# A nanobody on a helix-turn-helix regulator: reading the interface change by change

The surface we look at today is a patch of helices and loops: some greasy side chains, a few charged ones around them. It belongs to a helix-turn-helix transcriptional regulator from Eubacteriales, a fold that typically binds DNA. The binder is a nanobody of 121 residues. All structures here are modelled, and it is computation, not experiment, that says whether a change helps, hurts or leaves binding as it was.

The target sequence, which may be one domain of the protein: MNVTYKKLWKLLIDKQITAADIRRATELSSCTMSKLRHDEPVSITVLLKVAAVLDCDISDMCEFEKSSVDR

The starting nanobody, numbered straight along the chain: DVQLQESGGGSVQAGGSLTLSCTASGLNFVGYRMGWYRQAPGKERELIATINFFGKIYYKDSVQGRFIITRDNTGDNTKSTVTLQMNRLKPEDTAVYYCNTRRSLDGEQTWGQGTRVTVSS

The predicted pose of the binder on its target:
Amino acid sequence: MNVTYKKLWKLLIDKQITAADIRRATELSSCTMSKLRHDEPVSITVLLKVAAVLDCDISDMCEFEKSSVDR
Amino acid sequence: DVQLQESGGGSVQAGGSLTLSCTASGLNFVGYRMGWYRQAPGKERELIATINFFGKIYYKDSVQGRFIITRDNTGDNTKSTVTLQMNRLKPEDTAVYYCNTRRSLDGEQTWGQGTRVTVSS
């Protein structure tokens, strides 16, 4: 089971919001932003900050993808 | 620092309309809610309407359907203008209306100077 932030990046593109805008508004480090960009797990605190800025729920930003366990 | 400039307001007969405007500048506003509170004489300040950067709106029940809030973001998100169109005004809408910004990350607020609205019977 892996996490993907594909929903987050699609939402930002649809709203014409850059990664820099989100980084500034959430005060996240560039390292944390890289993790989001590369579908790496981040802390719940990071997700809370992003959700607060976007006024959305976690389900609007990420989902779990099936891993090789399905196959 | 957040800079707020308010405009609009004045006196109108019941049933009339007024438009308030508020422009925030001085930093990036992606993470900010904007809107209005109002305070009638002898009453507490109350939240009327807010809109976040992405267009999510709240209205107090008593103004829903009569007031319309909109938000326009410019200057690479360093300038945000909210507009409150107030229709079918009633004498109970008489108050000083305060523009407000609220930072989503920590709740820090900035207040405008206030704009008087008077609705006559």

Three loops of the nanobody, CDR1, CDR2 and CDR3, do most of the work. In the starting model, CDR1 places V30 against the target's D21 and A25, and R33 in a salt bridge with the target's D55. In CDR2, F53 touches the target's I17, F54 covers K15, I17 and L54, and K56 leans on D55. In CDR3, R103 forms a salt bridge with the target's E27, while L105 rests on T26, E27 and K49. From the framework, N77 hydrogen-bonds to D21.

Each variant is built on the best design so far. Try guessing each outcome before reading on.

## Variant 1: G31R

G31R, in CDR1, is predicted to weaken binding, so the starting design stays the best so far. G31 has no side chain and only grazes the target's A25 and V53. The model finds no reliable placement for R31. Perhaps a long, charged side chain has little room here.

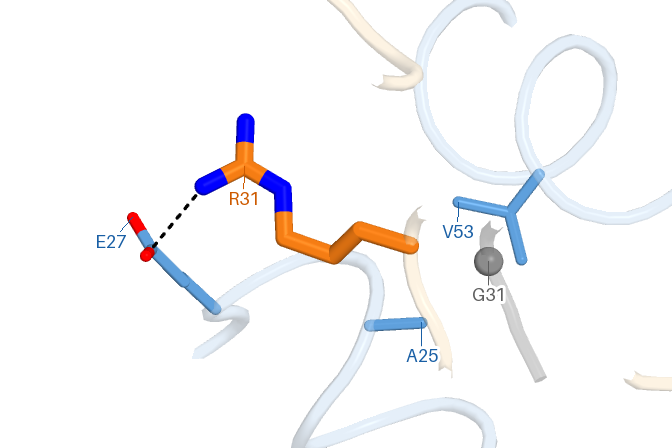
G31R in close-up, with the old side chain in gray, the new one in orange and the target's A25, E27 and V53 in blue. These views use one predicted model apiece and draw its polar contacts as dashes; some don't hold up in repeat predictions, and the text doesn't count them.

## Variant 2: F54W

In CDR2, F54W is predicted to strengthen binding, and W54 is carried forward. F54 sits on the target's K15, I17 and L54. W54 keeps K15 and adds a hydrogen bond to the backbone of L54. Tryptophan stays aromatic but its side chain can also hydrogen-bond, which phenylalanine's cannot; that probably helps.

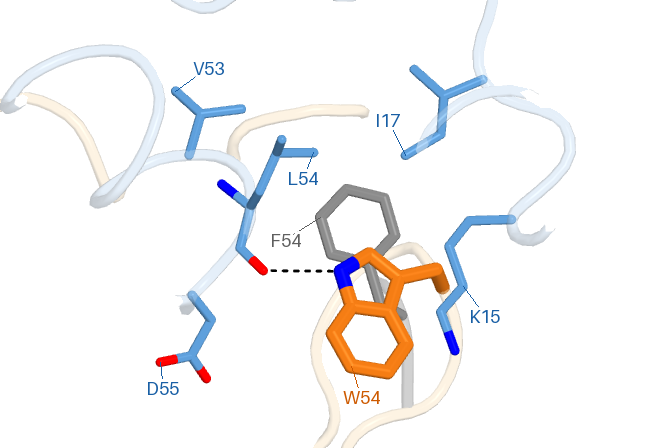
F54W in close-up, with the target's K15, I17, V53, L54 and D55.

## Variant 3: L105F

With L105F, in CDR3, predicted affinity is higher, and F105 joins the best design so far. L105 touches the target's E27 and K49; F105 reaches T26 as well. Elsewhere, W54 now packs against L54 and hydrogen-bonds to the backbone of V53, and S104 hydrogen-bonds to the backbone of A52. There are losses too, including the salt bridge from R33 to D55. The larger aromatic ring plausibly offers more surface, enough to outweigh them.

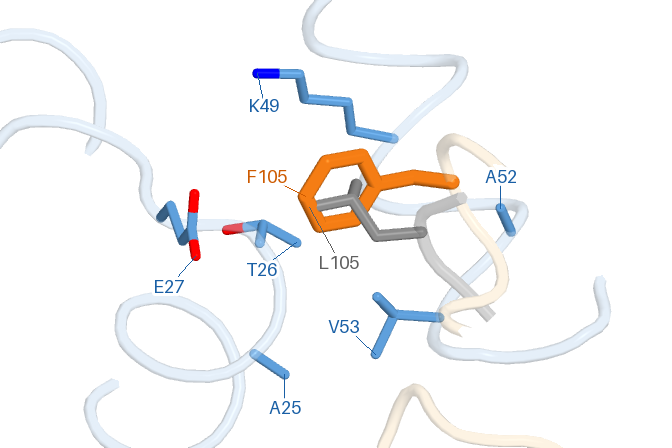
L105F in close-up, with the target's A25, T26, E27, K49, A52 and V53.

## Variant 4: V30R

V30R, in CDR1, is far less likely to bind, by the model, and is dropped. V30 lies lightly against the target's I17, A25 and V53, all nonpolar. For R30 there is no pose to trust. A likely reason is that a charged side chain suits such greasy neighbors poorly.

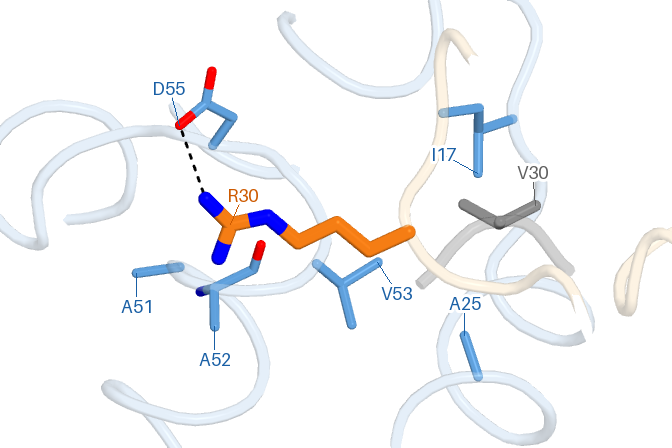
V30R in close-up, with the target's I17, A25, A51, A52, V53 and D55.

## Variant 5: R103N

R103N, in CDR3, is predicted to weaken binding greatly, and R103 stays. That arginine holds a salt bridge with the target's E27. Asparagine is polar but uncharged, so it cannot replace the pairing of opposite charges, and the model does not place it dependably. The lost charge is the simplest explanation.

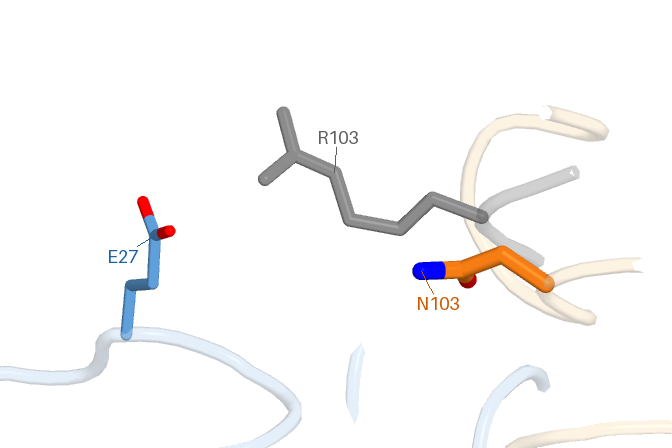
R103N in close-up, with the target's E27.

## Variant 6: N28S, W54V and R103H

This variant makes three changes, N28S in CDR1, W54V in CDR2 and R103H in CDR3, and its predicted affinity is much lower. The best design so far is unchanged. N28 hydrogen-bonds to the target's D21 and touches R24; W54 covers K15, I17 and L54 and hydrogen-bonds to the backbone of V53; R103 pairs with E27. None of the three replacements gets a trustworthy position. All three contacts are put at risk together, so the damage cannot be divided among them.

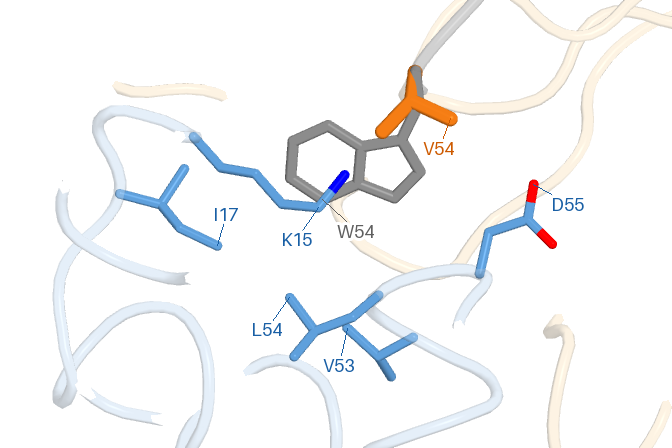
W54V, laid onto the earlier design's pose, with the target's K15, I17, V53, L54 and D55.

## Variant 7: W54P

W54P alone, in CDR2, is predicted to weaken binding severely, and W54 remains. The tryptophan's contacts are those just described: K15, I17, L54 and the backbone of V53, all on the target. P54 has no dependable pose. Proline is much smaller and has no aromatic ring, so it probably cannot cover the same surface.

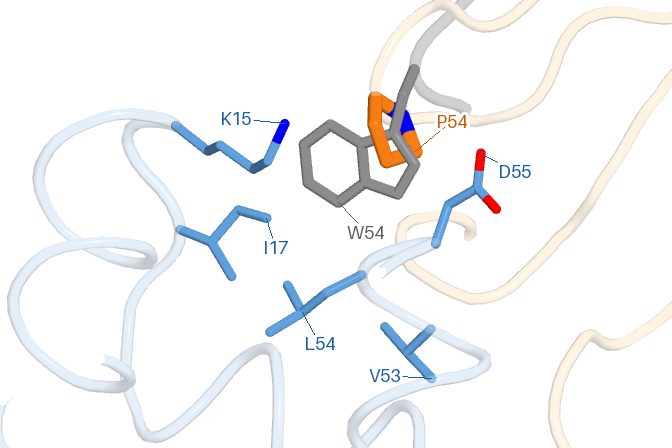
W54P in close-up, with the target's K15, I17, V53, L54 and D55.

## Variant 8: G31L

Back in CDR1, G31L is much less likely to bind, by the model, and G31 is kept. The glycine still only brushes the target's A25 and V53, and L31 cannot be placed with confidence. Leucine is uncharged, yet it fails as arginine does at this position, which points to size rather than charge as the trouble.

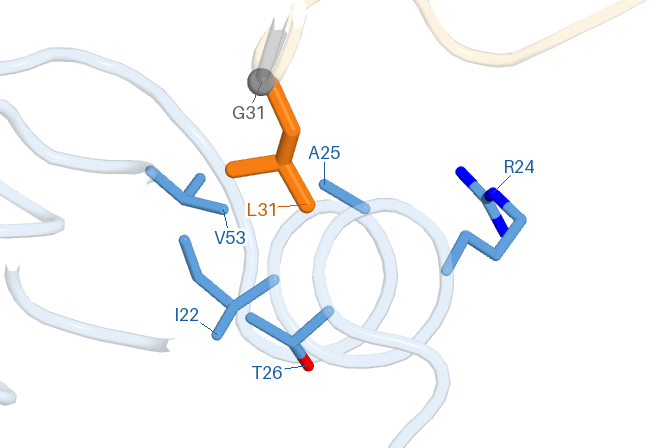
G31L, laid onto the earlier design's pose, with the target's I22, R24, A25, T26 and V53.

## Variant 9: R103Y

R103Y, in CDR3, sends predicted affinity far down, so the arginine stays. Again the starting point is a salt bridge with the target's E27, and again the new side chain has no reliable pose. Tyrosine is large and aromatic but carries no positive charge, which seems to be what E27 calls for.

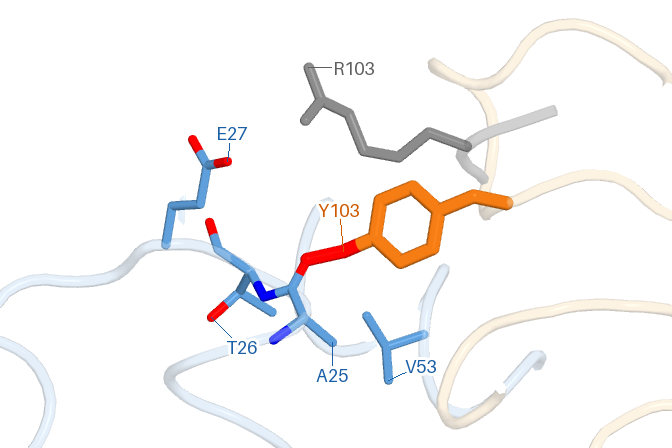
R103Y in close-up, with the target's A25, T26, E27 and V53.

## Variant 10: N28Y

N28Y, in CDR1, is predicted to strengthen binding, and Y28 enters the best design so far. N28 hydrogen-bonds to the target's D21 and touches R24. Y28 keeps both contacts and also packs against D21 and A25. Tyrosine probably helps by adding an aromatic surface without giving up the polar contact. Nearby, V30 gains contact with A25, while S104 loses its hydrogen bond to the backbone of A52.

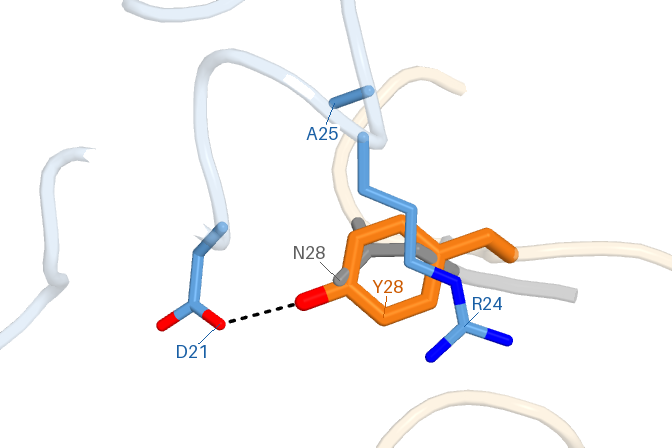
N28Y in close-up, with the target's D21, R24 and A25.

## Variant 11: V30L, S104P and D106T

Three changes come together here, V30L in CDR1 with S104P and D106T in CDR3, and the variant is more likely to bind, by the model. All three are carried forward. V30 packs on the target's I17 and A25; L30 adds D21 and V53. S104 touches A52; P104 touches A52 and V53. Position 106 has no steady contact before or after. Elsewhere, F105 trades T26 and E27 for L48, and K56 loses a salt bridge with D55. Extra nonpolar contact may explain the gain, but the credit cannot be split.

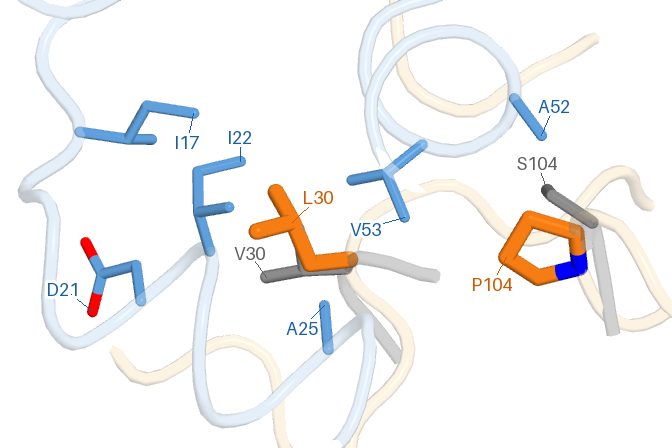
V30L and S104P in close-up, with the target's I17, D21, I22, A25, A52 and V53.

## Variant 12: Y28Q, P104R and F105Q

Here Y28Q in CDR1 joins P104R and F105Q in CDR3, and predicted affinity is far lower. The best design so far stands. Y28 hydrogen-bonds to the target's D21 and packs on R24 and A25; P104 sits on A52 and V53; F105 sits on L48 and K49. None of the new side chains is placed reliably. Two aromatic rings and a proline give way to polar or charged groups, a plausible cause as a set, though no single change can be blamed.

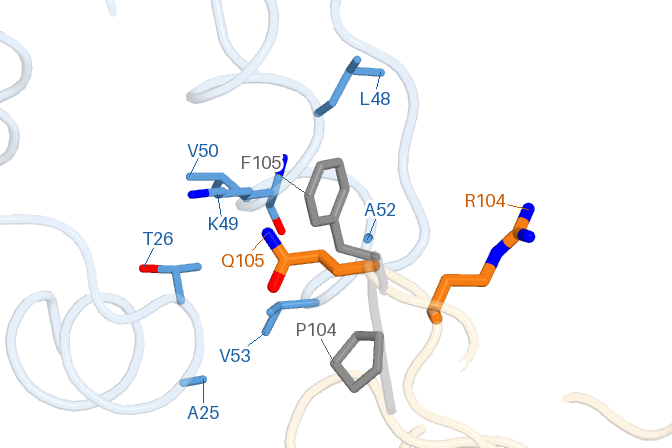
F105Q and P104R, laid onto the earlier design's pose, with the target's A25, T26, L48, K49, V50, A52 and V53.

## Variant 13: R33K

R33K, in CDR1, leaves predicted affinity about where it was, and R33 is kept. In the current model, neither R33 nor K33 makes a steady contact with the target. Swapping one positive charge for another out here gives little reason to expect a difference.

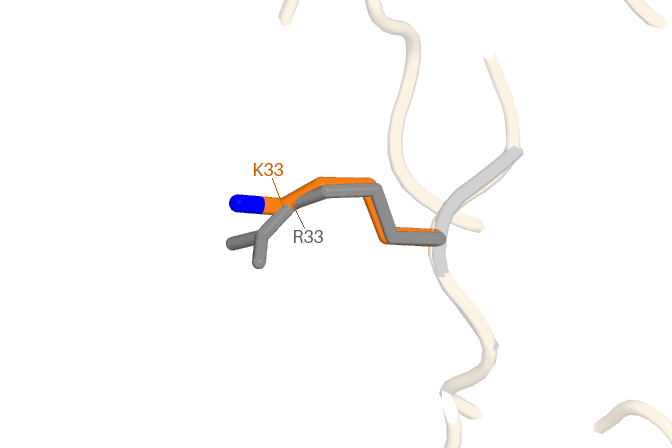
R33K in close-up, where no target residue is close enough to be drawn.

## Variant 14: L30R

L30R, in CDR1, is predicted to weaken binding drastically, and L30 stays. The leucine packs on the target's I17, D21, A25 and V53, whereas R30 has no credible placement. As with valine earlier, a nonpolar side chain gives way to a charged one beside mostly nonpolar neighbors, and that mismatch is the likely problem.

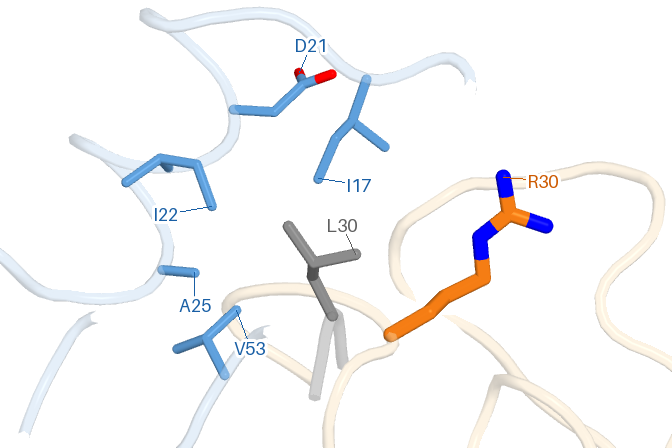
L30R, laid onto the earlier design's pose, with the target's I17, D21, I22, A25 and V53.

## Variant 15: R103Y

R103Y returns, now on the improved design, and is again much less likely to bind, by the model. This time Y103 is placed: it hydrogen-bonds to the backbone of the target's A25 and packs on V53. But the salt bridge with E27 is gone, and P104 loses V53. The new contacts apparently do not make up for the missing charge pair.

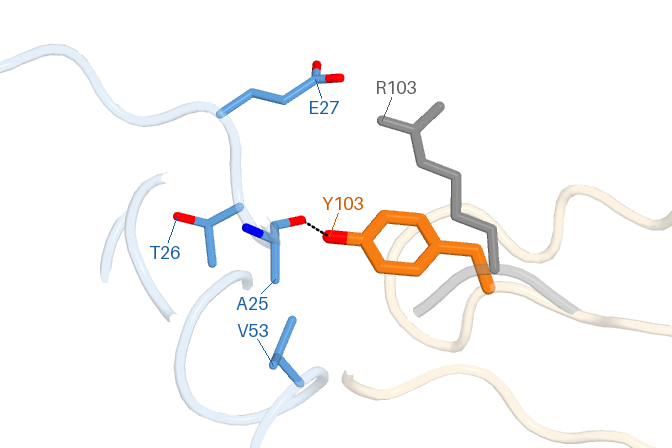
R103Y in close-up, with the target's A25, T26, E27 and V53.

## Variant 16: K56R

K56R, in CDR2, neither raises nor lowers predicted affinity noticeably, so K56 stays. K56 barely meets the target's D55, while R56 forms a salt bridge with it. The contacts alone would suggest a gain, and they do not explain why none appears.

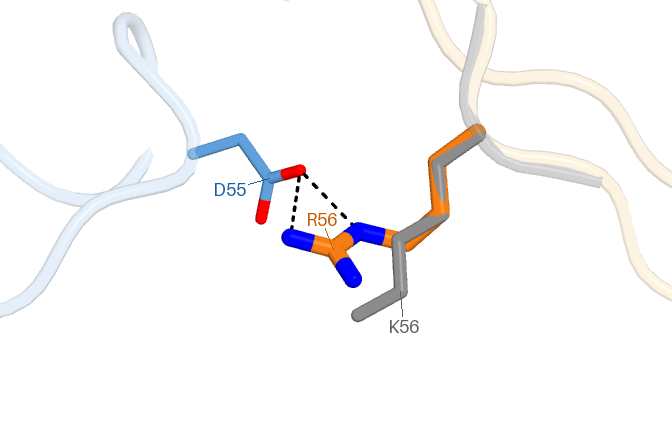
K56R in close-up, with the target's D55.

## Variant 17: E108V

E108V, near the end of CDR3, is predicted to bind about as well as before, and E108 is kept. Neither side chain has a steady contact with the target, so even losing a negative charge appears to matter little here.

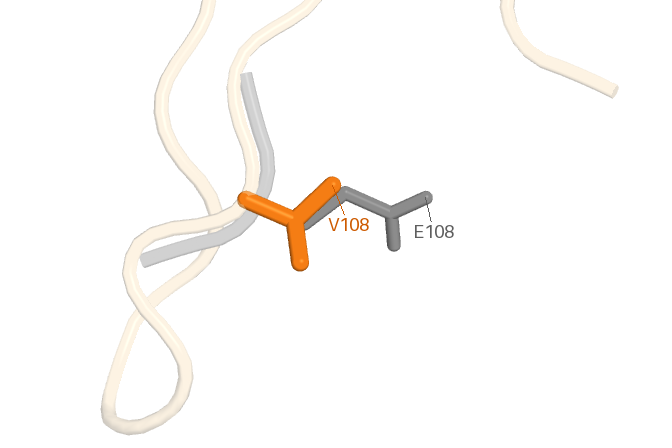
E108V in close-up, where no target residue is close enough to be drawn.

## Variant 18: Y58N

For Y58N, in CDR2, the prediction is essentially level, and Y58 remains. An aromatic side chain becomes a small polar one, but neither touches the target steadily, which fits the flat result.

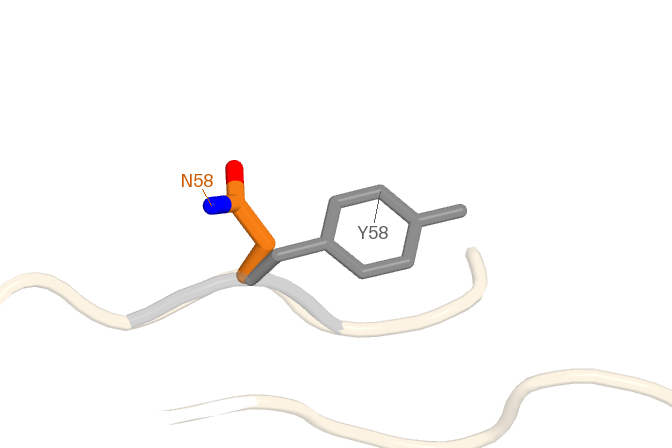
Y58N in close-up, where no target residue is close enough to be drawn.

## Variant 19: R103N

R103N, tried again in CDR3 on the improved design, is predicted to weaken binding, though less severely than before. R103 stays. N103 has no steady contact in place of the salt bridge with the target's E27. F105 shifts, gaining A25, T26 and A52 but losing L48, and P104 loses V53. Missing charge is again the likeliest reason.

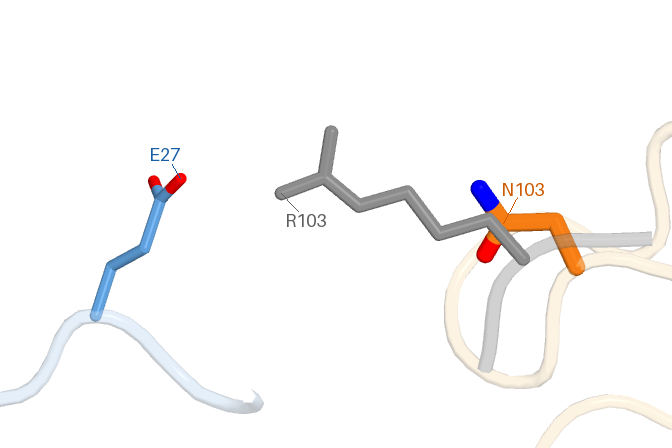
R103N in close-up, with the target's E27.

## What this target wants from a binder

The best design overall is the one from variant 11, carrying N28Y, V30L, F54W, S104P, L105F and D106T. Its predicted affinity is far higher than the starting design's.

The final sequence: DVQLQESGGGSVQAGGSLTLSCTASGLYFLGYRMGWYRQAPGKERELIATINFWGKIYYKDSVQGRFIITRDNTGDNTKSTVTLQMNRLKPEDTAVYYCNTRRPFTGEQTWGQGTRVTVSS

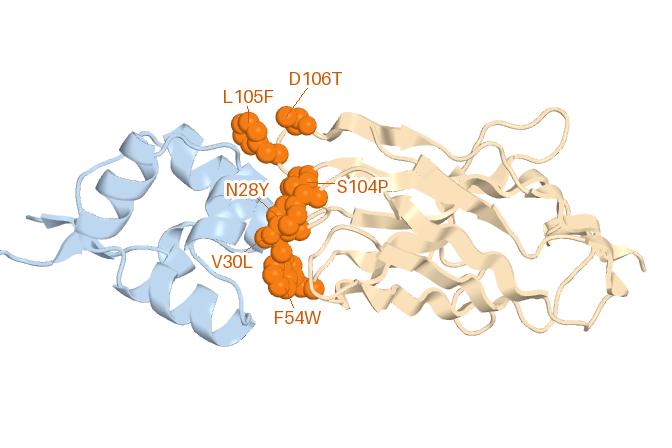
The whole final complex, with the target in pale blue, the binder in pale orange and the side chains that differ from the start as orange spheres.

The predictions favor a positive charge at position 103, facing the target's E27: asparagine and tyrosine each lose there, in two backgrounds. At 54 they favor a tryptophan, over K15, I17 and L54 and bonded to the backbone of V53; phenylalanine is weaker and proline far worse.

In CDR1, they favor tyrosine at 28, which meets D21, R24 and A25, and a nonpolar side chain at 30, beside I17, A25 and V53. Arginine fails at 30 whether it replaces valine or leucine. Leucine's edge over valine is less certain, because it arrives with two other changes. Position 31 is best left as glycine, since both larger side chains tried there lose.

In CDR3, phenylalanine at 105 is favored over leucine, and it ends up on L48 and K49. Proline at 104, against A52 and V53, looks suitable but is never tested alone. Positions 33, 56, 58 and 108 tolerate the single changes tried on the later design, so they offer little to gain from those swaps.

In short, the predictions favor aromatic and nonpolar side chains over the greasy patch, with an arginine kept for E27. They advise against putting charge at position 30, bulk at 31, or anything that gives up the salt bridge at 103.